# Reading a nanobody interface on a Capnocytophaga regulator

The surface this nanobody covers is mostly helical, with adjoining loops, and mixes nonpolar side chains with charged ones. It belongs to the target, an XRE family transcriptional regulator from Capnocytophaga. All structures and outcomes here are computed, and none has been confirmed by experiment.

Target sequence: MIQAHTIQVNLKPEIIAQIDDTAIAHLHIKTSENTSTLKKWMRYGSEKLTHYSFLIALSEVFSLPVEELVEVHRS

Starting nanobody: QWQLVESGGGLVQAGGSLRLSCTASGFTFSRKGMGWYRQTAGNEREWVAFIYRSGDTVYADSVKGRFTISRDNAKNTVYLQMNSLKPEDTAVYYCATWGRPSESGGRLGKYWGQGTPVTVSS

Co-folded model of the target and the binder:
Amino acid sequence: MIQAHTIQVNLKPEIIAQIDDTAIAHLHIKTSENTSTLKKWMRYGSEKLTHYSFLIALSEVFSLPVEELVEVHRS
Amino acid sequence: QWQLVESGGGLVQAGGSLRLSCTASGFTFSRKGMGWYRQTAGNEREWVAFIYRSGDTVYADSVKGRFTISRDNAKNTVYLQMNSLKPEDTAVYYCATWGRPSESGGRLGKYWGQGTPVTVSS
Repeated sequence: MIQAHTIQVNLKPEIIAQIDDTAIAHLHIKTSENTSTLKKWMRYGSEKLTHYSFLIALSEVFSLPVEELVEVHRS
Repeated sequence: QWQLVESGGGLVQAGGSLRLSCTASGFTFSRKGMGWYRQTAGNEREWVAFIYRSGDTVYADSVKGRFTISRDNAKNTVYLQMNSLKPEDTAVYYCATWGRPSESGGRLGKYWGQGTPVTVSS
């Protein structure tokens, strides 16, 4: 049963809930990602939401440290 | 506990200028990004400008080149200098920030001032 530990990092639900059109505009500017792409990531999920450069952009938007943006799951 | 108070709104002719102020209390102002938003009757609030705690600024396309956001951390105040005003800039202007109302217990939310009305007549 136990393989290597799989560590999953996800955005906290409360952070996702605060990503509105205003935050999307800021993320577009900070990451150069298309706003339609960012909206798809929010709707359907994406592992890119926890890439470090993206987390830094969110940290700047919300003025929160990265560790407050994410939750860590071990499986 | 957190308080944001906007001022400086009023009536101005098209092509004129206004400077809005927003004074904050109840949180560490220098650690927060601050934004200006506006709302016309029957519509959702529209983002206008944002200043990060670093001092970096970003603007909505509709106001670039005409509006300037700035901050004075010693006065806990964010400003919006609005130049070359147009009738379509008529709105109630709000300042806002994201934050948690209490340390570990509060949910992240966007916190708003009461708004200051701006009317641009043609």

Numbering runs sequentially along each chain, without an antibody scheme. Each candidate makes substitutions in the template, the best nanobody so far.

## 1. G33D+D56Q

G33 in CDR1 hydrogen-bonds through its backbone to target S63, while D56 in CDR2 grazes target K30. What does G33D+D56Q do?

Result: The predicted effect is strongly negative, and no reliable complex emerges. Aspartate may crowd the backbone contact that glycine allows, but neither substitution is tested alone.

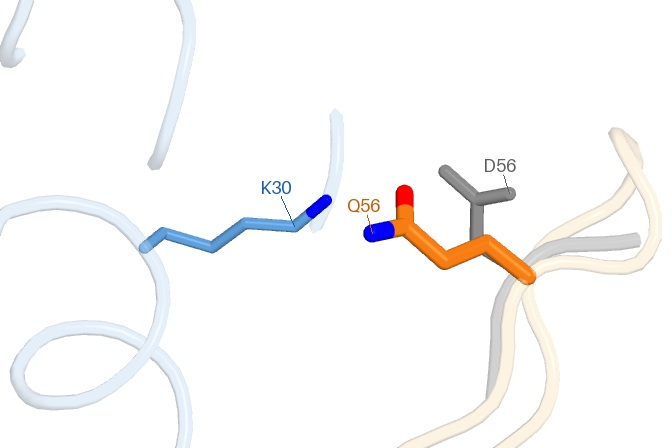
D56Q overlaid on the template's pose near target K30, with the old side chain gray, the new one orange and the target blue. Throughout, dashed lines are the polar contacts of just the one model drawn; the description keeps to bonds found in a majority of the models.

## 2. F50H+S102P

F50 in CDR2 rests against target H26, and S102 in CDR3 has no lasting target contact. How does F50H+S102P fare?

Result: It scores above the template and replaces it. H50 still meets target H26, P102 finds no steady partner, and binder L108 loses its packing against target F62. These contacts do not explain the gain.

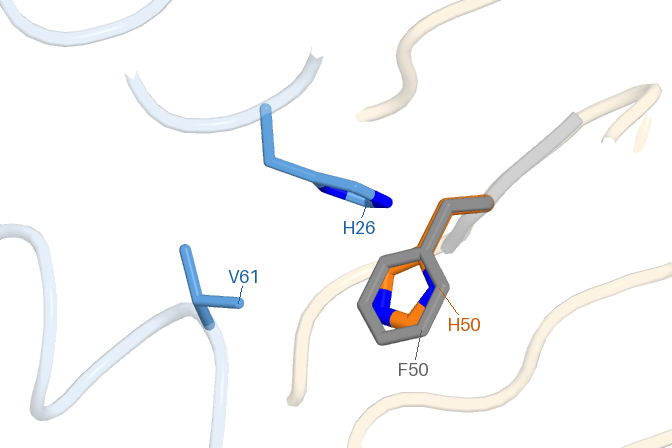
F50H beside target H26 and V61.

## 3. H50F+W98P

H50 lies against target H26, and W98 in CDR3 covers target T22, A23, V61 and F62. What follows from H50F+W98P?

Result: The candidate is predicted to bind far worse and cannot be placed with confidence. The starting design accommodates F50, so proline is the likelier cause: it removes a broad aromatic surface and constrains the backbone.

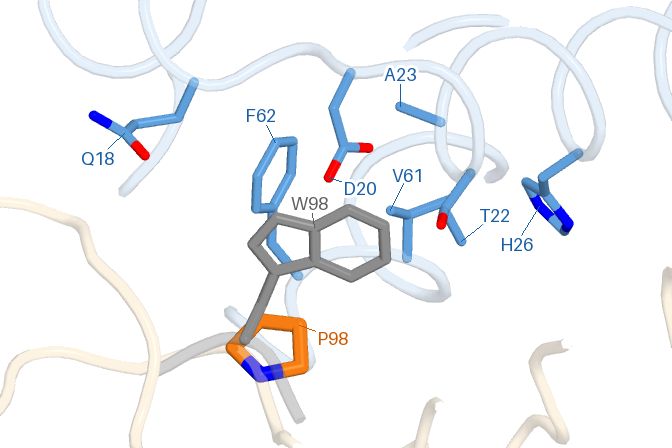
W98P among target T22, A23, H26, V61 and F62.

## 4. R31T+P101S

R31 in CDR1 brushes target S63, while P101 in CDR3 has no steady target partner. What is the effect of R31T+P101S?

Result: The pair is expected to enhance affinity and is carried forward. Contacts at the substituted positions stay similar, but binder R53 gains a hydrogen bond to the backbone of target S59, and binder L108 shifts its packing from target I15 to F62. The benefit may come indirectly, through loop positioning.

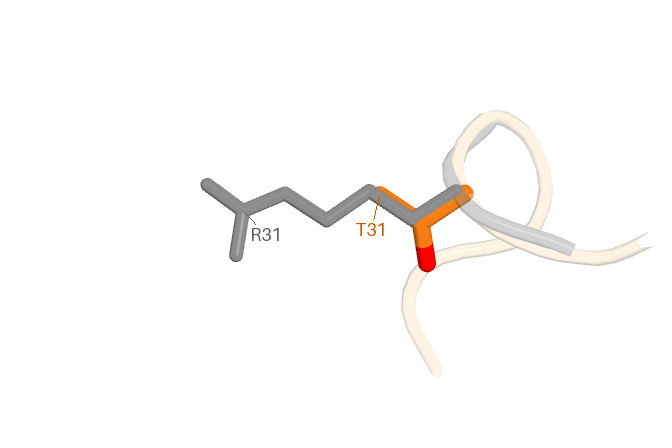
R31T, with no target residue near enough to draw.

## 5. R100N+R107M

In CDR3, R100 forms salt bridges with target E14 and E68, close to the like charge of target K12, and R107 skims target E14. How does R100N+R107M compare?

Result: It scores far below the template. N100 only grazes target L64 and E68, while M107 settles against target E14. The lost salt bridges probably outweigh that new packing.

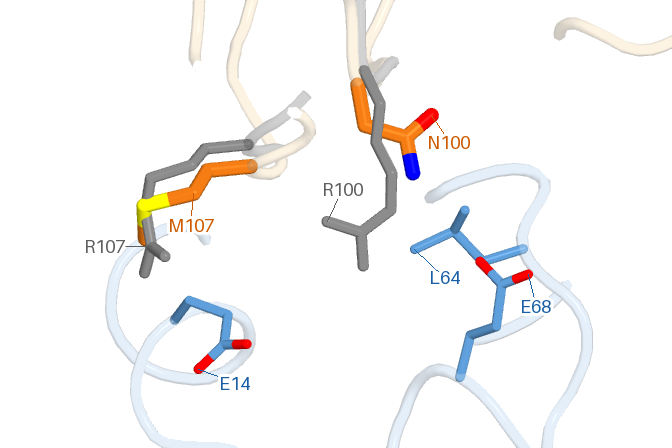
R100N+R107M with target E14, L64 and E68.

## 6. R107E

R107 makes only glancing contact with target E14. What happens when R107E reverses its charge?

Result: The predicted effect is neutral, and the template stays. E107 touches target E14 just as lightly, suggesting that charge matters little at this peripheral position.

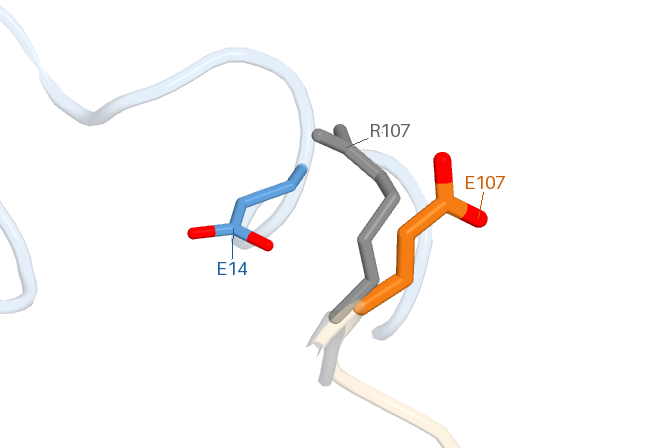
R107E near target E14.

## 7. L108H

L108 in CDR3 nestles against target Q18, F62 and L64, and its backbone hydrogen-bonds to target E14 and Q18. What does L108H change?

Result: It is expected to reduce affinity sharply. H108 contacts target I15, Q18, F62 and L64, but its backbone hydrogen bonds disappear, as does the bond from binder R53 to target S59. A flat, polar ring probably fits this largely nonpolar patch less well than leucine.

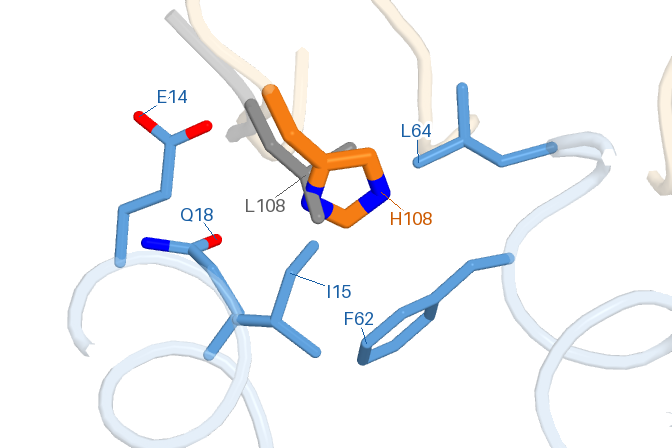
L108H among target E14, I15, Q18, F62 and L64.

## 8. V58E

V58 in CDR2 leans on target I29. How does V58E fare?

Result: The candidate is predicted to bind better and becomes the template. E58 keeps the contact with target I29 and adds a hydrogen bond to target H26, a plausible source of the gain. Elsewhere, binder R100 gains packing against target L64 and a bond to the backbone of target E68. Binder Y52 stops packing against target H26, and binder R53 loses its bond to target S59.

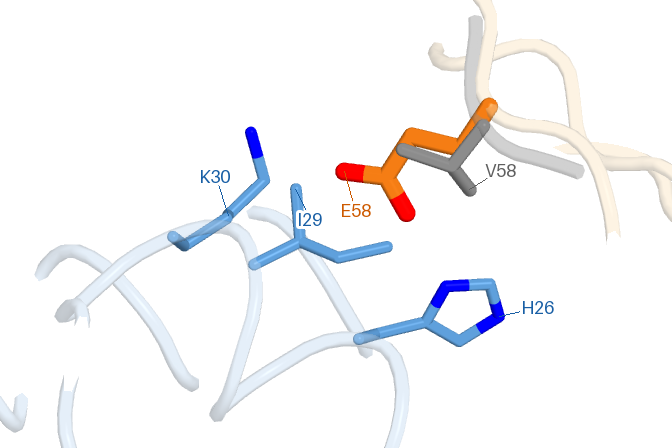
V58E beside target H26, I29 and K30.

## 9. Y52D+L108D

Y52 in CDR2 hydrogen-bonds to target H26 and lies against target K30 and E60. L108 sits against target Q18, F62 and L64. What comes of Y52D+L108D?

Result: The predicted effect is strongly negative, with no dependable binding arrangement. Short, charged aspartates probably sacrifice packing and may repel target E60 and E14, though their separate effects are unknown.

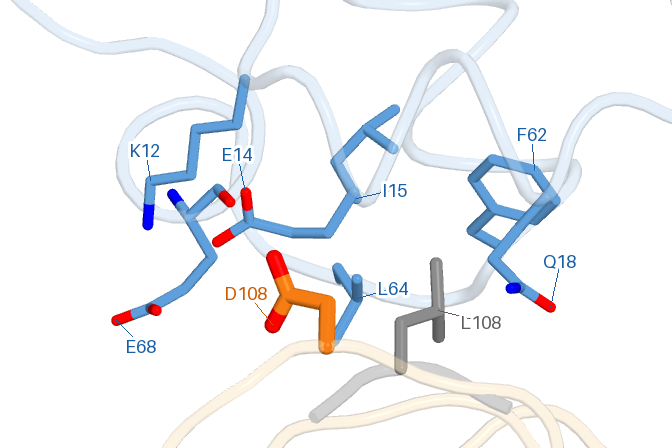
L108D with target E14, I15, Q18, F62 and L64.

## 10. R100G+G109S

R100 pairs with target E14 and E68 and rests on target L64, while G109 in CDR3 brushes target Q18. Where does R100G+G109S land?

Result: It scores far below the template. G100 has no lasting target contact, and S109 still only brushes target Q18. Binder W98 also loses target T22, and binder L108 its bond to target E14. As in candidate 5, removing the arginine at 100 is the likely cause.

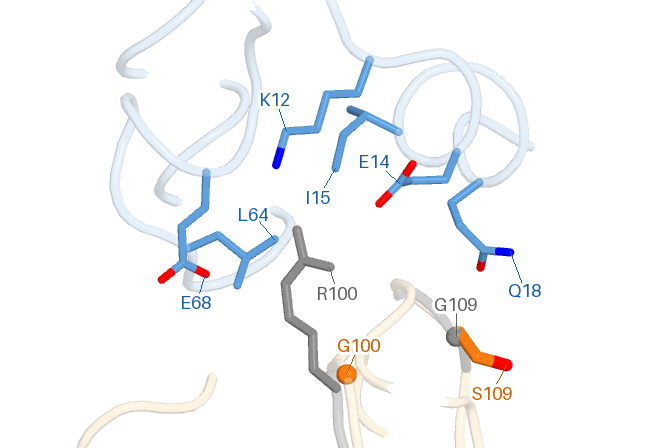
R100G+G109S near target K12, E14, Q18, L64 and E68.

## 11. R53Y+L108K

R53 in CDR2 lies against target S63, and L108 covers the patch around target F62 and L64. What does R53Y+L108K do?

Result: Binding is predicted to be much worse, and the nanobody's placement is uncertain. Burying lysine's charge in that patch could be costly, although R53Y may contribute.

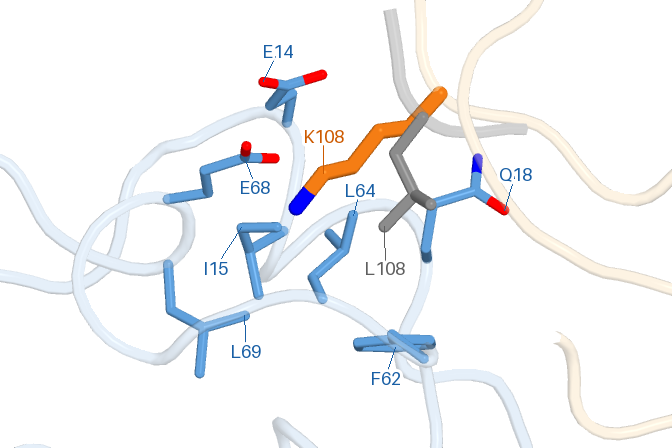
L108K overlaid on the template's pose near target E14, Q18, F62 and L64.

## 12. T31D+G109I

T31 grazes target S63, and G109 grazes target Q18. How does T31D+G109I compare?

Result: It scores about level with the template and is not kept. D31 and I109 make the same faint contacts, so both positions probably have room for different side chains.

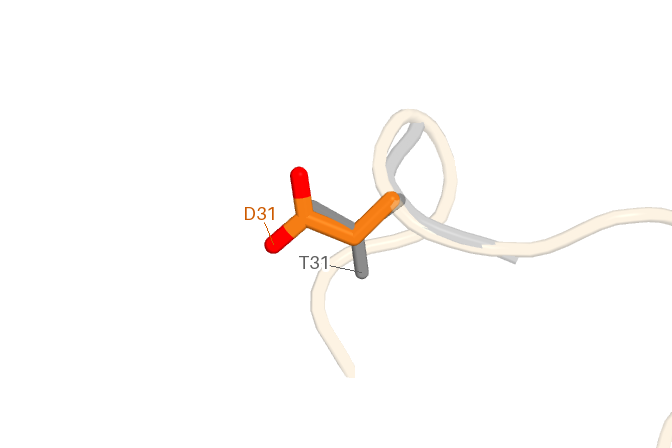
T31D, with no target residue within drawing range.

## 13. T31H+R53T

T31 lightly touches target S63, which R53 contacts more fully. What follows from T31H+R53T?

Result: Predicted affinity is essentially unchanged, so the template stands. H31 still skims target S63, and T53 has no steady contact. Binder R100 loses its packing against target L64 and its bond to the backbone of target E68, and binder L108 loses its bond to target E14. These interactions seem dispensable here.

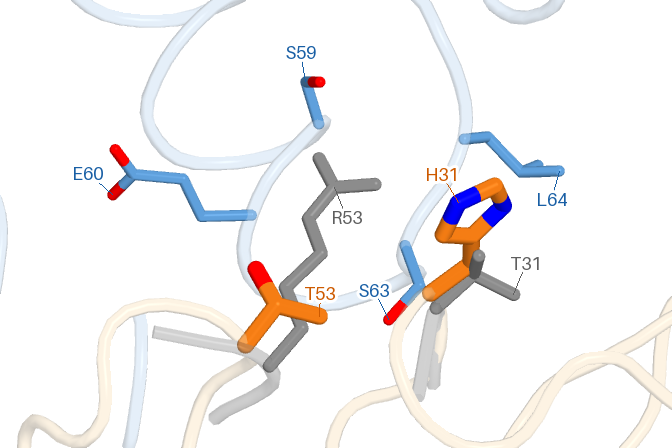
T31H+R53T with target S59, E60, S63 and L64.

## 14. G33Y+L108H

The backbone of G33 bonds to target S63, while L108 meets target E14, Q18, F62 and L64. What is the effect of G33Y+L108H?

Result: The pair is expected to reduce affinity greatly and yields no trustworthy complex. L108H alone already carries a large penalty, so any further cost of a bulky tyrosine at 33 remains uncertain.

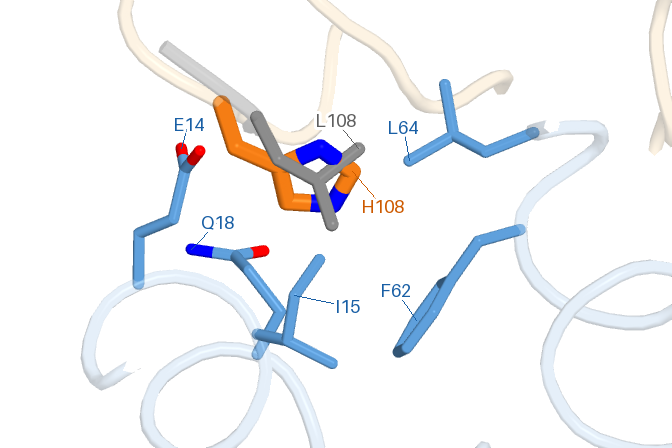
L108H overlaid on the template's pose among target E14, I15, Q18, F62 and L64.

## 15. K32R

K32 in CDR1 just reaches target S63. How does K32R fare?

Result: The predicted effect is negligible, and lysine stays. R32 bonds to the backbone of target F62 and rests against target S63. Meanwhile, binder R53 loses target S63 and binder R100 its bond to the backbone of target E68, so gains and losses may cancel.

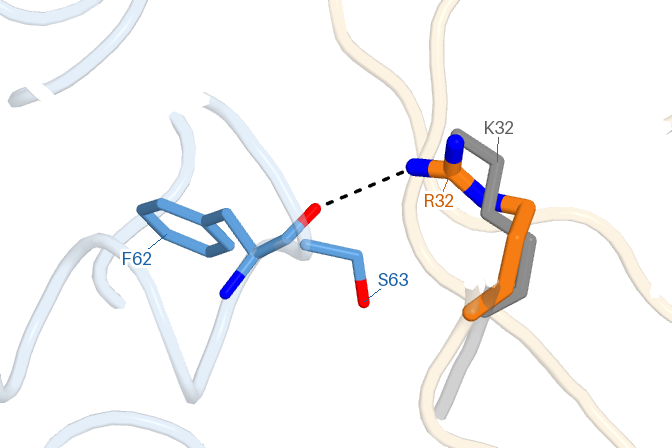
K32R beside target F62 and S63.

## 16. W98Y+R107H

W98 spans target T22, A23, H26, V61 and F62, and R107 skims target E14. What happens with W98Y+R107H?

Result: The candidate scores below the template. Y98 keeps target V61 and F62 and hydrogen-bonds to target D20, but gives up target T22, A23 and H26. H107 remains peripheral, and binder R100 loses some contact with target L64 and E68. Since position 107 tolerates glutamate, the smaller ring at 98 is the likelier cause.

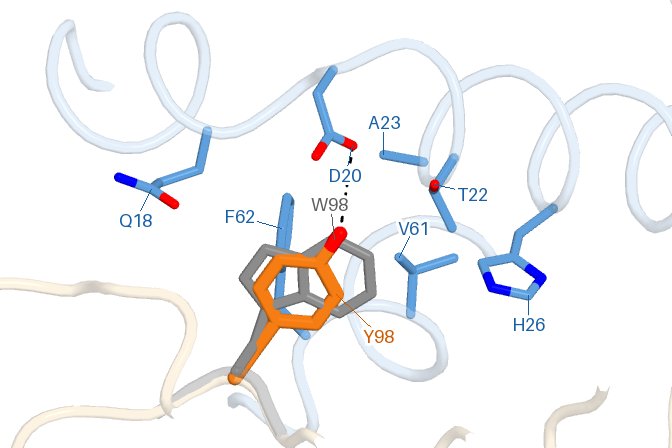
W98Y among target D20, T22, A23, H26, V61 and F62.

## 17. L108W

L108 fits against target Q18, F62 and L64, with its backbone bonded to target E14. What does L108W do?

Result: It is predicted to bind far worse. W108 contacts target E14, I15, Q18, F62 and L64 but lacks the backbone bond. Binder Y52 loses its bond to target H26, and binder W98 and R100 lose packing against target T22 and L64, respectively. The bulky ring may push the wider interface out of register.

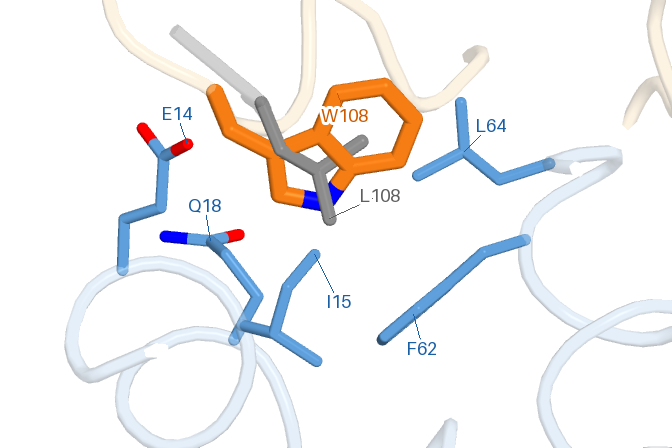
L108W with target E14, I15, Q18, F62 and L64.

## What this target wants from a binder

The best design is candidate 8, which carries R31T+F50H+V58E+P101S+S102P. It scores far above the starting nanobody, and its interface is predicted with confidence.

Final nanobody: QWQLVESGGGLVQAGGSLRLSCTASGFTFSTKGMGWYRQTAGNEREWVAHIYRSGDTEYADSVKGRFTISRDNAKNTVYLQMNSLKPEDTAVYYCATWGRSPESGGRLGKYWGQGTPVTVSS

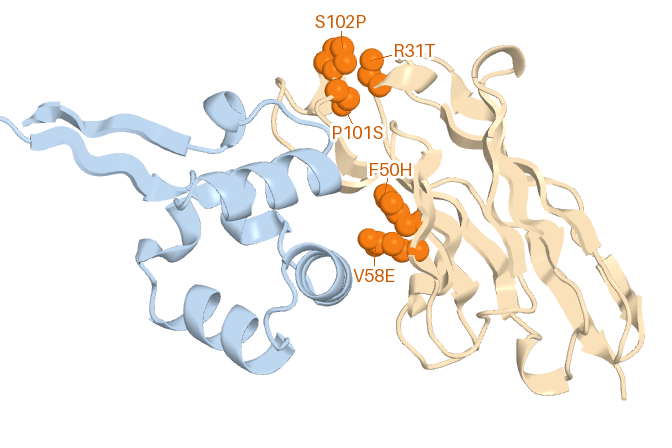
The final complex, with the target pale blue, the binder pale orange and side chains that differ from the start as orange spheres.

The predictions favor an interface anchored by CDR3: a broad tryptophan at 98 reaching from target T22 to F62, an arginine at 100 pairing with target E14 and E68, and a medium-sized nonpolar leucine at 108 against target Q18, F62 and L64.

In CDR2, they favor glutamate at 58, which bonds to target H26 while still covering target I29. Binder H50 and Y52 also engage target H26, though their individual contributions are not isolated. The modelled interface further retains binder G33 at target S63, framework Y37 and W47 at target T22, and a salt bridge from binder K110 to target D20.

Binder positions 31, 53, 107 and 109 appear to tolerate some variation. The predictions argue against shrinking W98, removing the arginine at 100, or placing a polar, charged or oversized side chain at 108. Replacing G33 or Y52 also calls for caution, although that evidence comes only from paired substitutions.